User: A glutamate at the start of a strand sits between two heavy-chain loops of my antibody Fv. It belongs to the target, a PqqD family protein from unclassified Actinomycetota.

Target: MVMLRRKDGVVQREVAGETFLVPIHGHLADLQELFVLNEVGRYIWDRLDGESPLDTLVAGVTAEFEVDTRQARLDVGAFLGQLEEAGLVEERTVAVA

Starting design: VH: QVQLVQSGAEVKKPGSSVKVSCKASGGSISSSSVSWVRQAPGQGLEWMGWINAYRGTTNYAQKFQGRVIITADESSNTAYMELNSLKSEDTAVYYCAKPDISSGLMRPDEMPLAFDIWGQGTMVTVSS VL: DIVLTQTPLSLPVSLGDQASISCRSSQSPLEINGVTFFHWYLQKPGQSPKLLIYKVSDRASGVPDRFSGSGSGTDFTLKISRVEAEDLGVYFCSQLSENSRYTFGAGTKLELK

Folding the sequences together gives this model.
């Protein structure tokens, strides 16, 4: 089972009521990159601790934002794909008994 | 795409209050912050404040601190701006505006906290 | 608060002219990771403002390439290489401060001679 966690060196910053992810890899890398999260993205990002299965994230989104489970699964999947493509998360593989 | 539709024009007496609504469609009012910007006749734009509708947090321009209250109601998908102790100088068109943050993650070269989405404006006239 | 000073306040032109609008800020706008939060809006008569240029130089969707923005520090410029009738209106510069507060310039009215 693969679970995602936030990479070290990515911090949140709040500006004008919006949430930014600011990569600071070694304090000099990625100076021209920052990313903006909407509220659903912020909710998911805060819970990417390497210990939350996909189904847990989907259930949380469904409850918090009053969307149906099918739509929540699509939205969570798309968001996680964006984070992987941007290099902001890493996989944590947990052996299943 | 998110669209913002505001309540209709109002005529008010000095000393009263006005509450303007801003309803979102095609997306959530809480997807990004909501700002209120006003424009007196023949004058420029004046930012009044913003609300983060999800957290309920606000930031007001110093000029309006103590007179403006910005709120949001997620169940009706509507933000509100209330201006108290009205004066003739408050005669203006009042706009709501938002950055478009429709995707869960936006790259910086696409979404720099600019106001992409504007309501149609609400004329508020304050006269005796 | 950051004060934005636009010059000129009125810019009479003939169609096909090149136009240039200056905006000077009282201090540098917010910059995070090389991204400067400085923008230009166009308001045509009877309409809401519309985003024209963001991040100093990037054109918003649908904005033709005759519009260009430039600048750094406290000095910013919007240029129109060949003014068309649809470009007439009032142009506003705008910035976001590190205190999360926006300000606008007073506006520049682009109008026919």
């Amino acid at each position: 089972m693969v679970m995602l966690r936030r990479k070290d060196g990515v911090v949140q910053r709040e500006v004008a009521g919006e949430t930014f992810l600011v990569p600071i890899h070694g304090h000099l890398a990625d100076l021209q990159e920052l990313f903006v999260l909407n509220e659903v993205g912020r909710y998911i990002w805060d819970r990417l601790d390497g210990e939350s299965p996909l189904d847990t994230l989907v259930a949380g989104v469904t409850a918090e934002f009053e969307v149906d489970t099918r739509q929540a699964r699509l939205d969570v999947g798309a968001f996680l794909g964006q984070l992987e493509e941007a290099g902001l998360v890493e996989e944590r593989t947990v052996a299943v008994a | 795409q998110v669209q913002l539709v505001q309540s209709g024009a109002e005529v008010k007496k000095p000393g009263s209050s006005v509450k303007v609504s801003c309803k979102a469609s095609g997306g959530s009012i809480s997807s990004s912050s909501v700002s209120w910007v006003r424009q007196a006749p023949g004058q420029g734009l004046e930012w009044m404040g913003w609300i983060n509708a999800y957290r309920g947090t606000t930031n007001y321009a110093q000029k309006f601190q103590g007179r403006v209250i910005i709120t949001a109601d997620e169940s009706s998908n509507t933000a509100y701006m209330e201006l108290n102790s009205l004066k003739s100088e408050d005669t203006a068109v009042y706009y709501c505006a938002k950055p478009d943050i429709s995707s869960g993650l936006m790259r910086p070269d696409e979404m720099p906290l600019a106001f992409d989405i504007w309501g149609q404006g609400t004329m508020v006239t304050v006269s005796s | 608060d950051i004060v934005l000073t636009q010059t000129p306040l009125s810019l009479p032109v003939s169609l096909g002219d090149q136009a240039s609008i200056s905006c000077r800020s009282s201090q540098s706008p917010l910059e995070i990771n090389g991204v400067t939060f400085f923008h230009w809006y166009l308001q045509k008569p009877g309409q809401s403002p519309k985003l024209l240029i963001y991040k100093v130089s990037d054109r918003a969707s649908g904005v033709p390439d005759r519009f260009s923005g430039s600048g750094s520090g406290t000095d910013f410029t919007l240029k129109i290489s060949r003014v068309e009738a649809e470009d007439l209106g009032v142009y506003f510069c705008s910035q976001l401060s590190e205190n999360s507060r926006y300000t606008f310039g007073a506006g520049t009215k682009l109008e026919l001679k």

Expert: That is E18, which meets CDR-H1 and CDR-H3. All structures and binding effects here, however believable, are computed rather than measured. Antibody residues are marked heavy or light and numbered sequentially along each chain; unmarked residues are the target's.

User: What does light I32V do?

Expert: Light I32, in CDR-L1, only grazes L34. The variant scores above the starting design and becomes the baseline. Valine rests against L34, so the shorter side chain probably fits better. Elsewhere, heavy R55 gains hydrogen bonds to T19 and the G17 backbone.

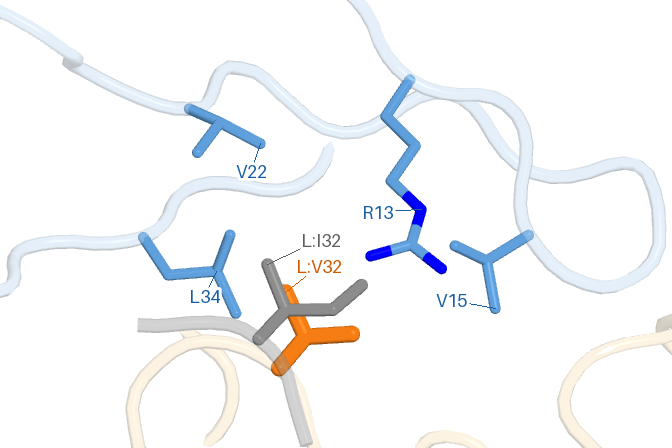
Light I32V, with the old side chain gray, the new one orange, and target R13, V15, V22 and L34 blue. Dashes in these pictures mark polar contacts in a single prediction; the description keeps to bonds found in a majority of the models.

User: And light V32A with light F37Y?

Expert: Light V32 touches L34, and light F37, also in CDR-L1, lies against V15 and F20. Computed binding goes down, so the baseline stays. Alanine merely brushes R13, and tyrosine hardly engages V15 and F20. Either loss of hydrophobic packing could be responsible.

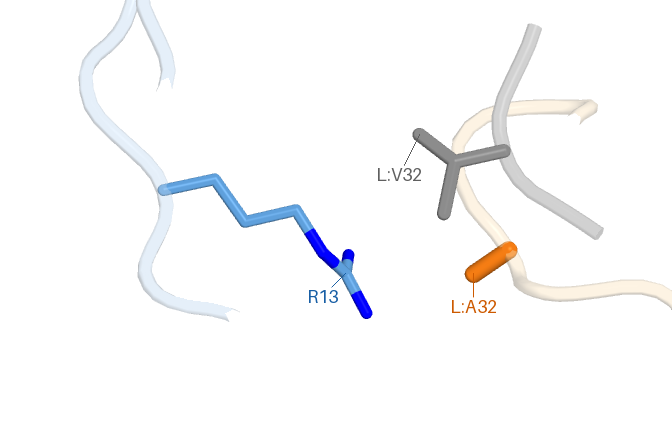
Light V32A near target R13, with the old binder overlaid on the new pose.

User: What about heavy G104M and heavy L113I?

Expert: In CDR-H3, heavy G104 shares a backbone hydrogen bond with N38, and heavy L113 contacts F20. The pair brings a predicted gain and is carried forward. Methionine keeps that bond and adds packing against N38, V40, G41, D75 and F79, while isoleucine stays on F20. Filling space between the helices is a plausible reason, though neither substitution is tested alone.

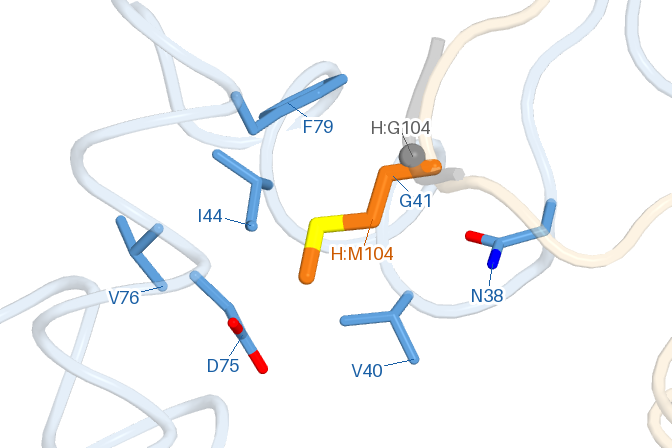
Heavy G104M among target N38, V40, G41, D75 and F79.

User: How does light S100V fare?

Expert: This CDR-L3 serine touches A16 and hydrogen-bonds to its backbone. The variant is predicted to bind more weakly and is dropped. Valine contacts V15 and A16 but has no hydroxyl, suggesting that the hydrogen bond is worth more than the added packing.

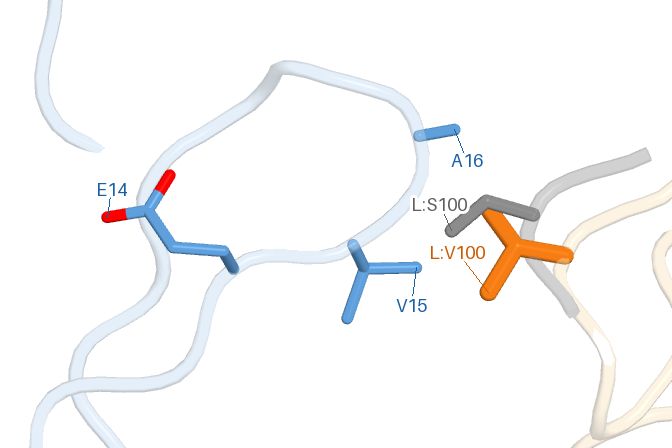
Light S100V beside target E14, V15 and A16.

User: Suppose heavy R107L, light G34F and light Y102I come together?

Expert: Heavy R107 in CDR-H3 leans on F35, light G34 in CDR-L1 bonds through its backbone to Q32, and light Y102 in CDR-L3 touches A16. The combination is inferior by the score and is set aside. Leucine still meets F35, but neither new light-chain residue holds a steady contact, which may explain the decline.

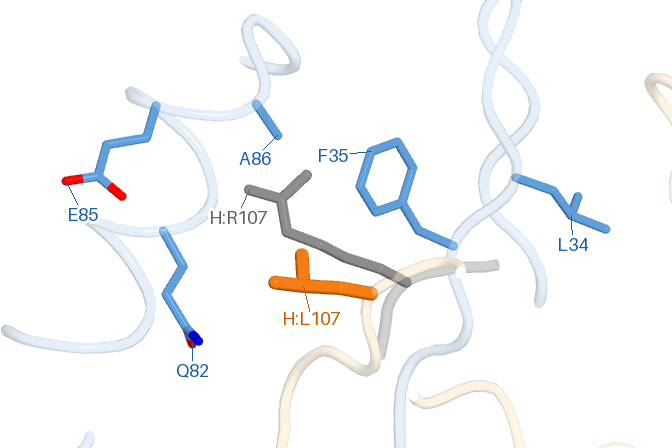
Heavy R107L with target L34, F35 and Q82.

User: What happens with heavy S102F?

Expert: Heavy S102, in CDR-H3, only skims N38. Computed binding is essentially unchanged, and the baseline stands. Phenylalanine finds no lasting partner, so its ring apparently adds nothing to the interface.

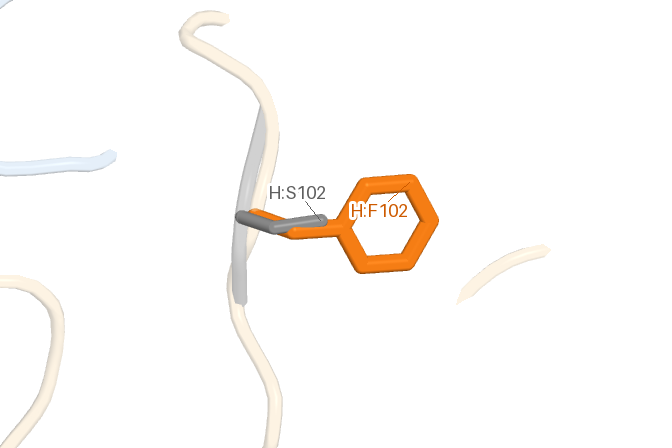
Heavy S102F, with no target residue near enough to draw.

User: And heavy L105T?

Expert: This CDR-H3 leucine nestles among F35, F79, Q82, L83 and L88. The predicted loss is large, so leucine stays. Threonine makes only glancing contact with V36, L37 and Q82, and the backbone bonds from heavy M104 to N38 and heavy M106 to V36 disappear. Leucine probably anchors the loop in a hydrophobic pocket that a short, polar side chain cannot fill.

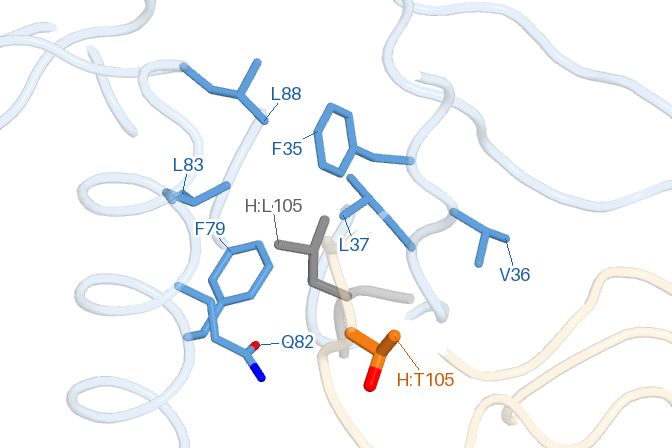
Heavy L105T amid target F35, V36, L37, F79, Q82, L83 and L88.

User: What of heavy Y54R, heavy S102F and heavy M111V together?

Expert: Heavy Y54, in CDR-H2, contacts E39 and F65 and hydrogen-bonds to E64. In CDR-H3, heavy S102 grazes N38 and heavy M111 touches F20 and V36. This variant is predicted to bind more tightly and becomes the baseline. Arginine retains the packing, forms a salt bridge with E64 and bonds to its backbone. Valine keeps only V36, and phenylalanine again has no steady contact. Positive charge beside an acidic patch seems the likeliest contributor, but it is not isolated.

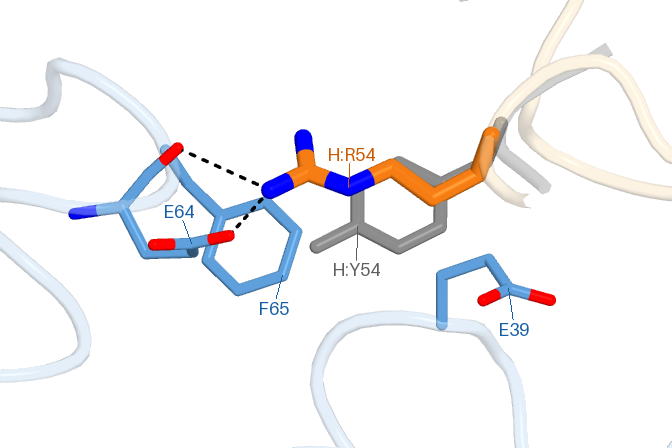
Heavy Y54R with target E39, E64 and F65.

User: How about light Y102N?

Expert: The tyrosine lies against A16. The variant scores about level with the baseline and is not adopted. Asparagine gives up that contact, which therefore looks dispensable. The earlier loss involving light Y102I may owe more to its companion substitutions, or to isoleucine itself.

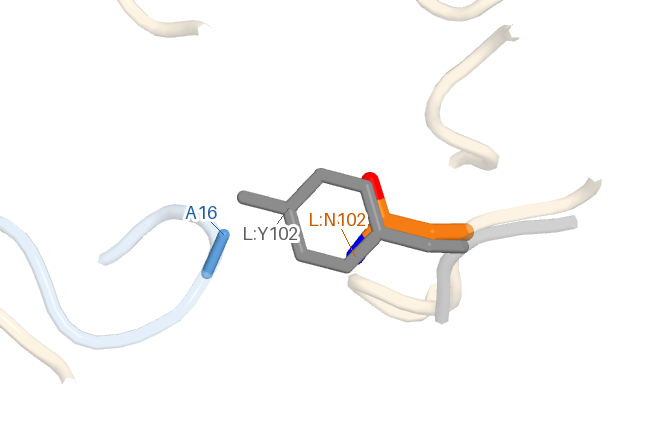
Light Y102N near target A16.

User: What do heavy L105D, heavy R107K and light N33S do?

Expert: Heavy L105 fills its pocket, and heavy R107 touches F35. Light N33, in CDR-L1, contacts Q32 and bonds to the P23 and E33 backbones. Computed binding goes down sharply, and none is kept. Aspartate makes only a backbone bond with V36, lysine just brushes L34, and serine retains only Q32. Heavy M104 also loses its bond to N38. A charge probably suits the oily pocket poorly, although all three substitutions may contribute.

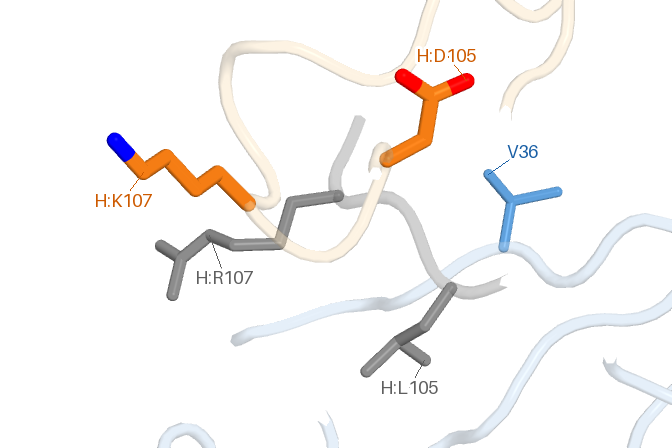
Heavy L105D and heavy R107K near target V36, with the old binder overlaid on the new pose.

User: And heavy P108V?

Expert: This CDR-H3 proline rests on L34. The variant is superior by the score and is the new baseline. Valine contacts F20, L34 and F35 and forms a backbone hydrogen bond with L34. Proline has no amide hydrogen to donate, so replacing it likely lets the loop extend its pairing along the target's strand.

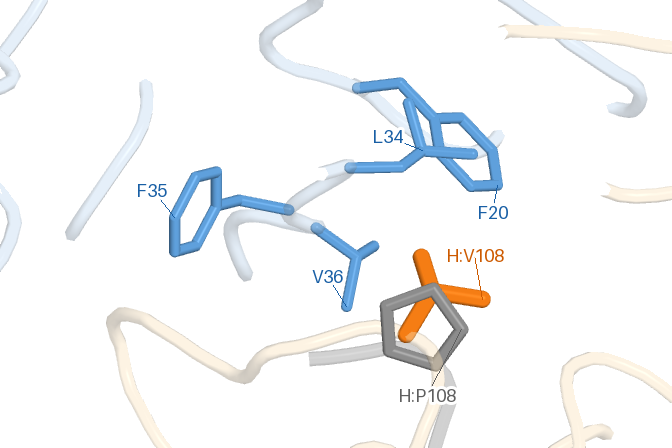
Heavy P108V beside target F20, L34, F35 and V36.

User: What does heavy S32A do?

Expert: Heavy S32, in CDR-H1, scarcely reaches E18. Predicted binding holds about steady, and serine stays. Alanine is just as peripheral, so the hydroxyl seems to matter little.

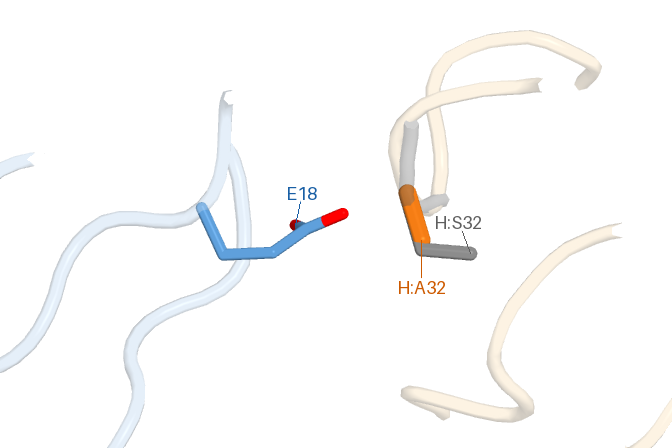
Heavy S32A near target E18.

User: What about heavy S33Y with heavy R54M?

Expert: Heavy S33, in CDR-H1, touches G17 and hydrogen-bonds to E18 and the A16 backbone. Heavy R54 engages E39, E64 and F65. The pair scores far below the baseline and is discarded. Tyrosine presses on A16 and E18 but bonds only through its backbone, while methionine keeps E39 and F65 and loses E64. Lost polar contacts at either site could account for this.

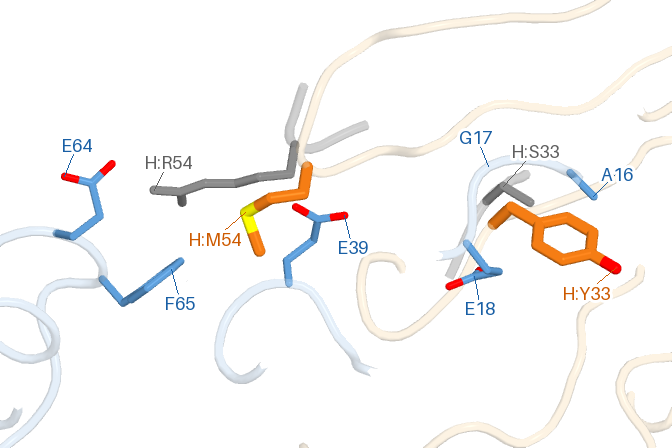
Heavy S33Y and heavy R54M with target A16, G17, E18, E39, E64 and F65.

User: And heavy S33T?

Expert: The starting point is again serine, bonded to A16 and E18. There is no clear predicted change, so the baseline remains. Threonine preserves the G17 contact and the E18 bonds but not the bond to A16, suggesting that a small side chain with a hydroxyl for E18 suffices.

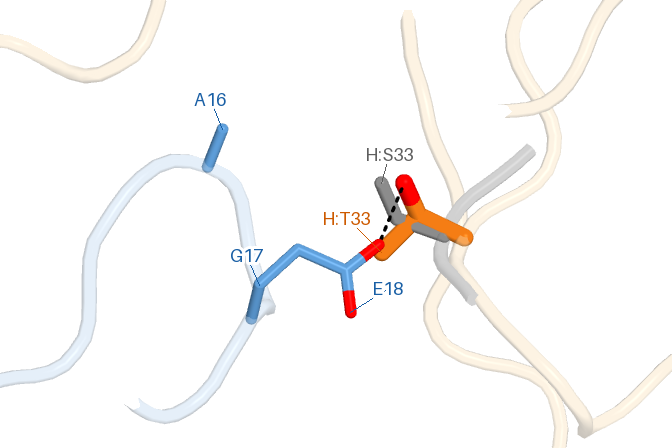
Heavy S33T beside target A16, G17 and E18.

User: How does light L96P fare?

Expert: Light L96, in CDR-L3, sits against A16. The result is a predicted loss, and leucine is retained. Proline hardly reaches A16 and may also constrain the loop unfavorably.

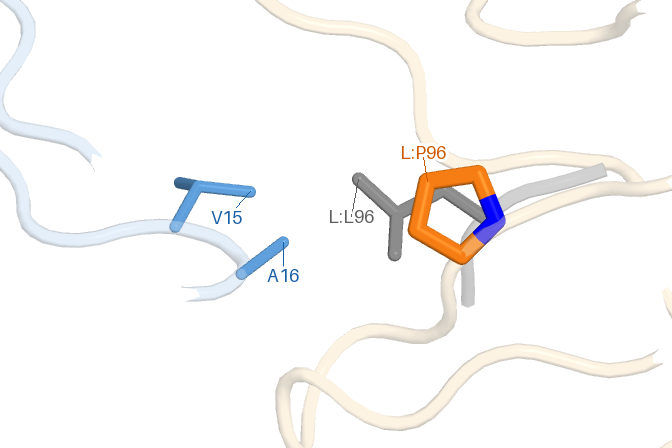
Light L96P near target V15 and A16.

User: Which design is best overall, and what does this target want?

Expert: The best carries light I32V and heavy Y54R, S102F, G104M, P108V, M111V and L113I. It scores far above the start, and its interface is predicted with confidence.

Final design: VH: QVQLVQSGAEVKKPGSSVKVSCKASGGSISSSSVSWVRQAPGQGLEWMGWINARRGTTNYAQKFQGRVIITADESSNTAYMELNSLKSEDTAVYYCAKPDIFSMLMRVDEVPIAFDIWGQGTMVTVSS VL: DIVLTQTPLSLPVSLGDQASISCRSSQSPLEVNGVTFFHWYLQKPGQSPKLLIYKVSDRASGVPDRFSGSGSGTDFTLKISRVEAEDLGVYFCSQLSENSRYTFGAGTKLELK

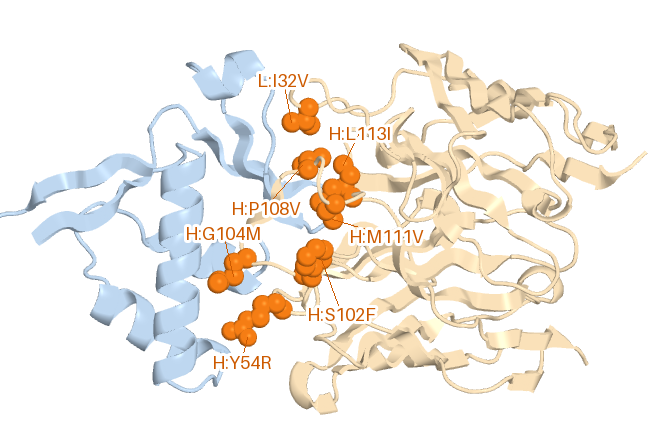
The final complex, with the target pale blue, the binder pale orange and side chains that differ from the start as orange spheres.

The predictions favor a CDR-H3 whose backbone pairs with L34, V36 and N38, anchored by leucine at heavy 105 in the pocket around F35 and F79. Valine at heavy 108 supplies both packing and a backbone donor. Methionine at heavy 104 between the helices and arginine at heavy 54 beside E64 also look favorable, though each is supported only in combination.

Around the A16 to E18 turn, the predictions favor serine or threonine at heavy 33, serine at light 100 and leucine at light 96. Valine at light 32 and phenylalanine at light 37 appear to suit the nonpolar surface of L34 and F20. Heavy 32, heavy 102 and light 102 each tolerate a substitution.

For predicted binding, avoid polar or charged residues at heavy 105, proline at heavy 108 or light 96, and trading side-chain hydrogen bonds at the turn for bulk.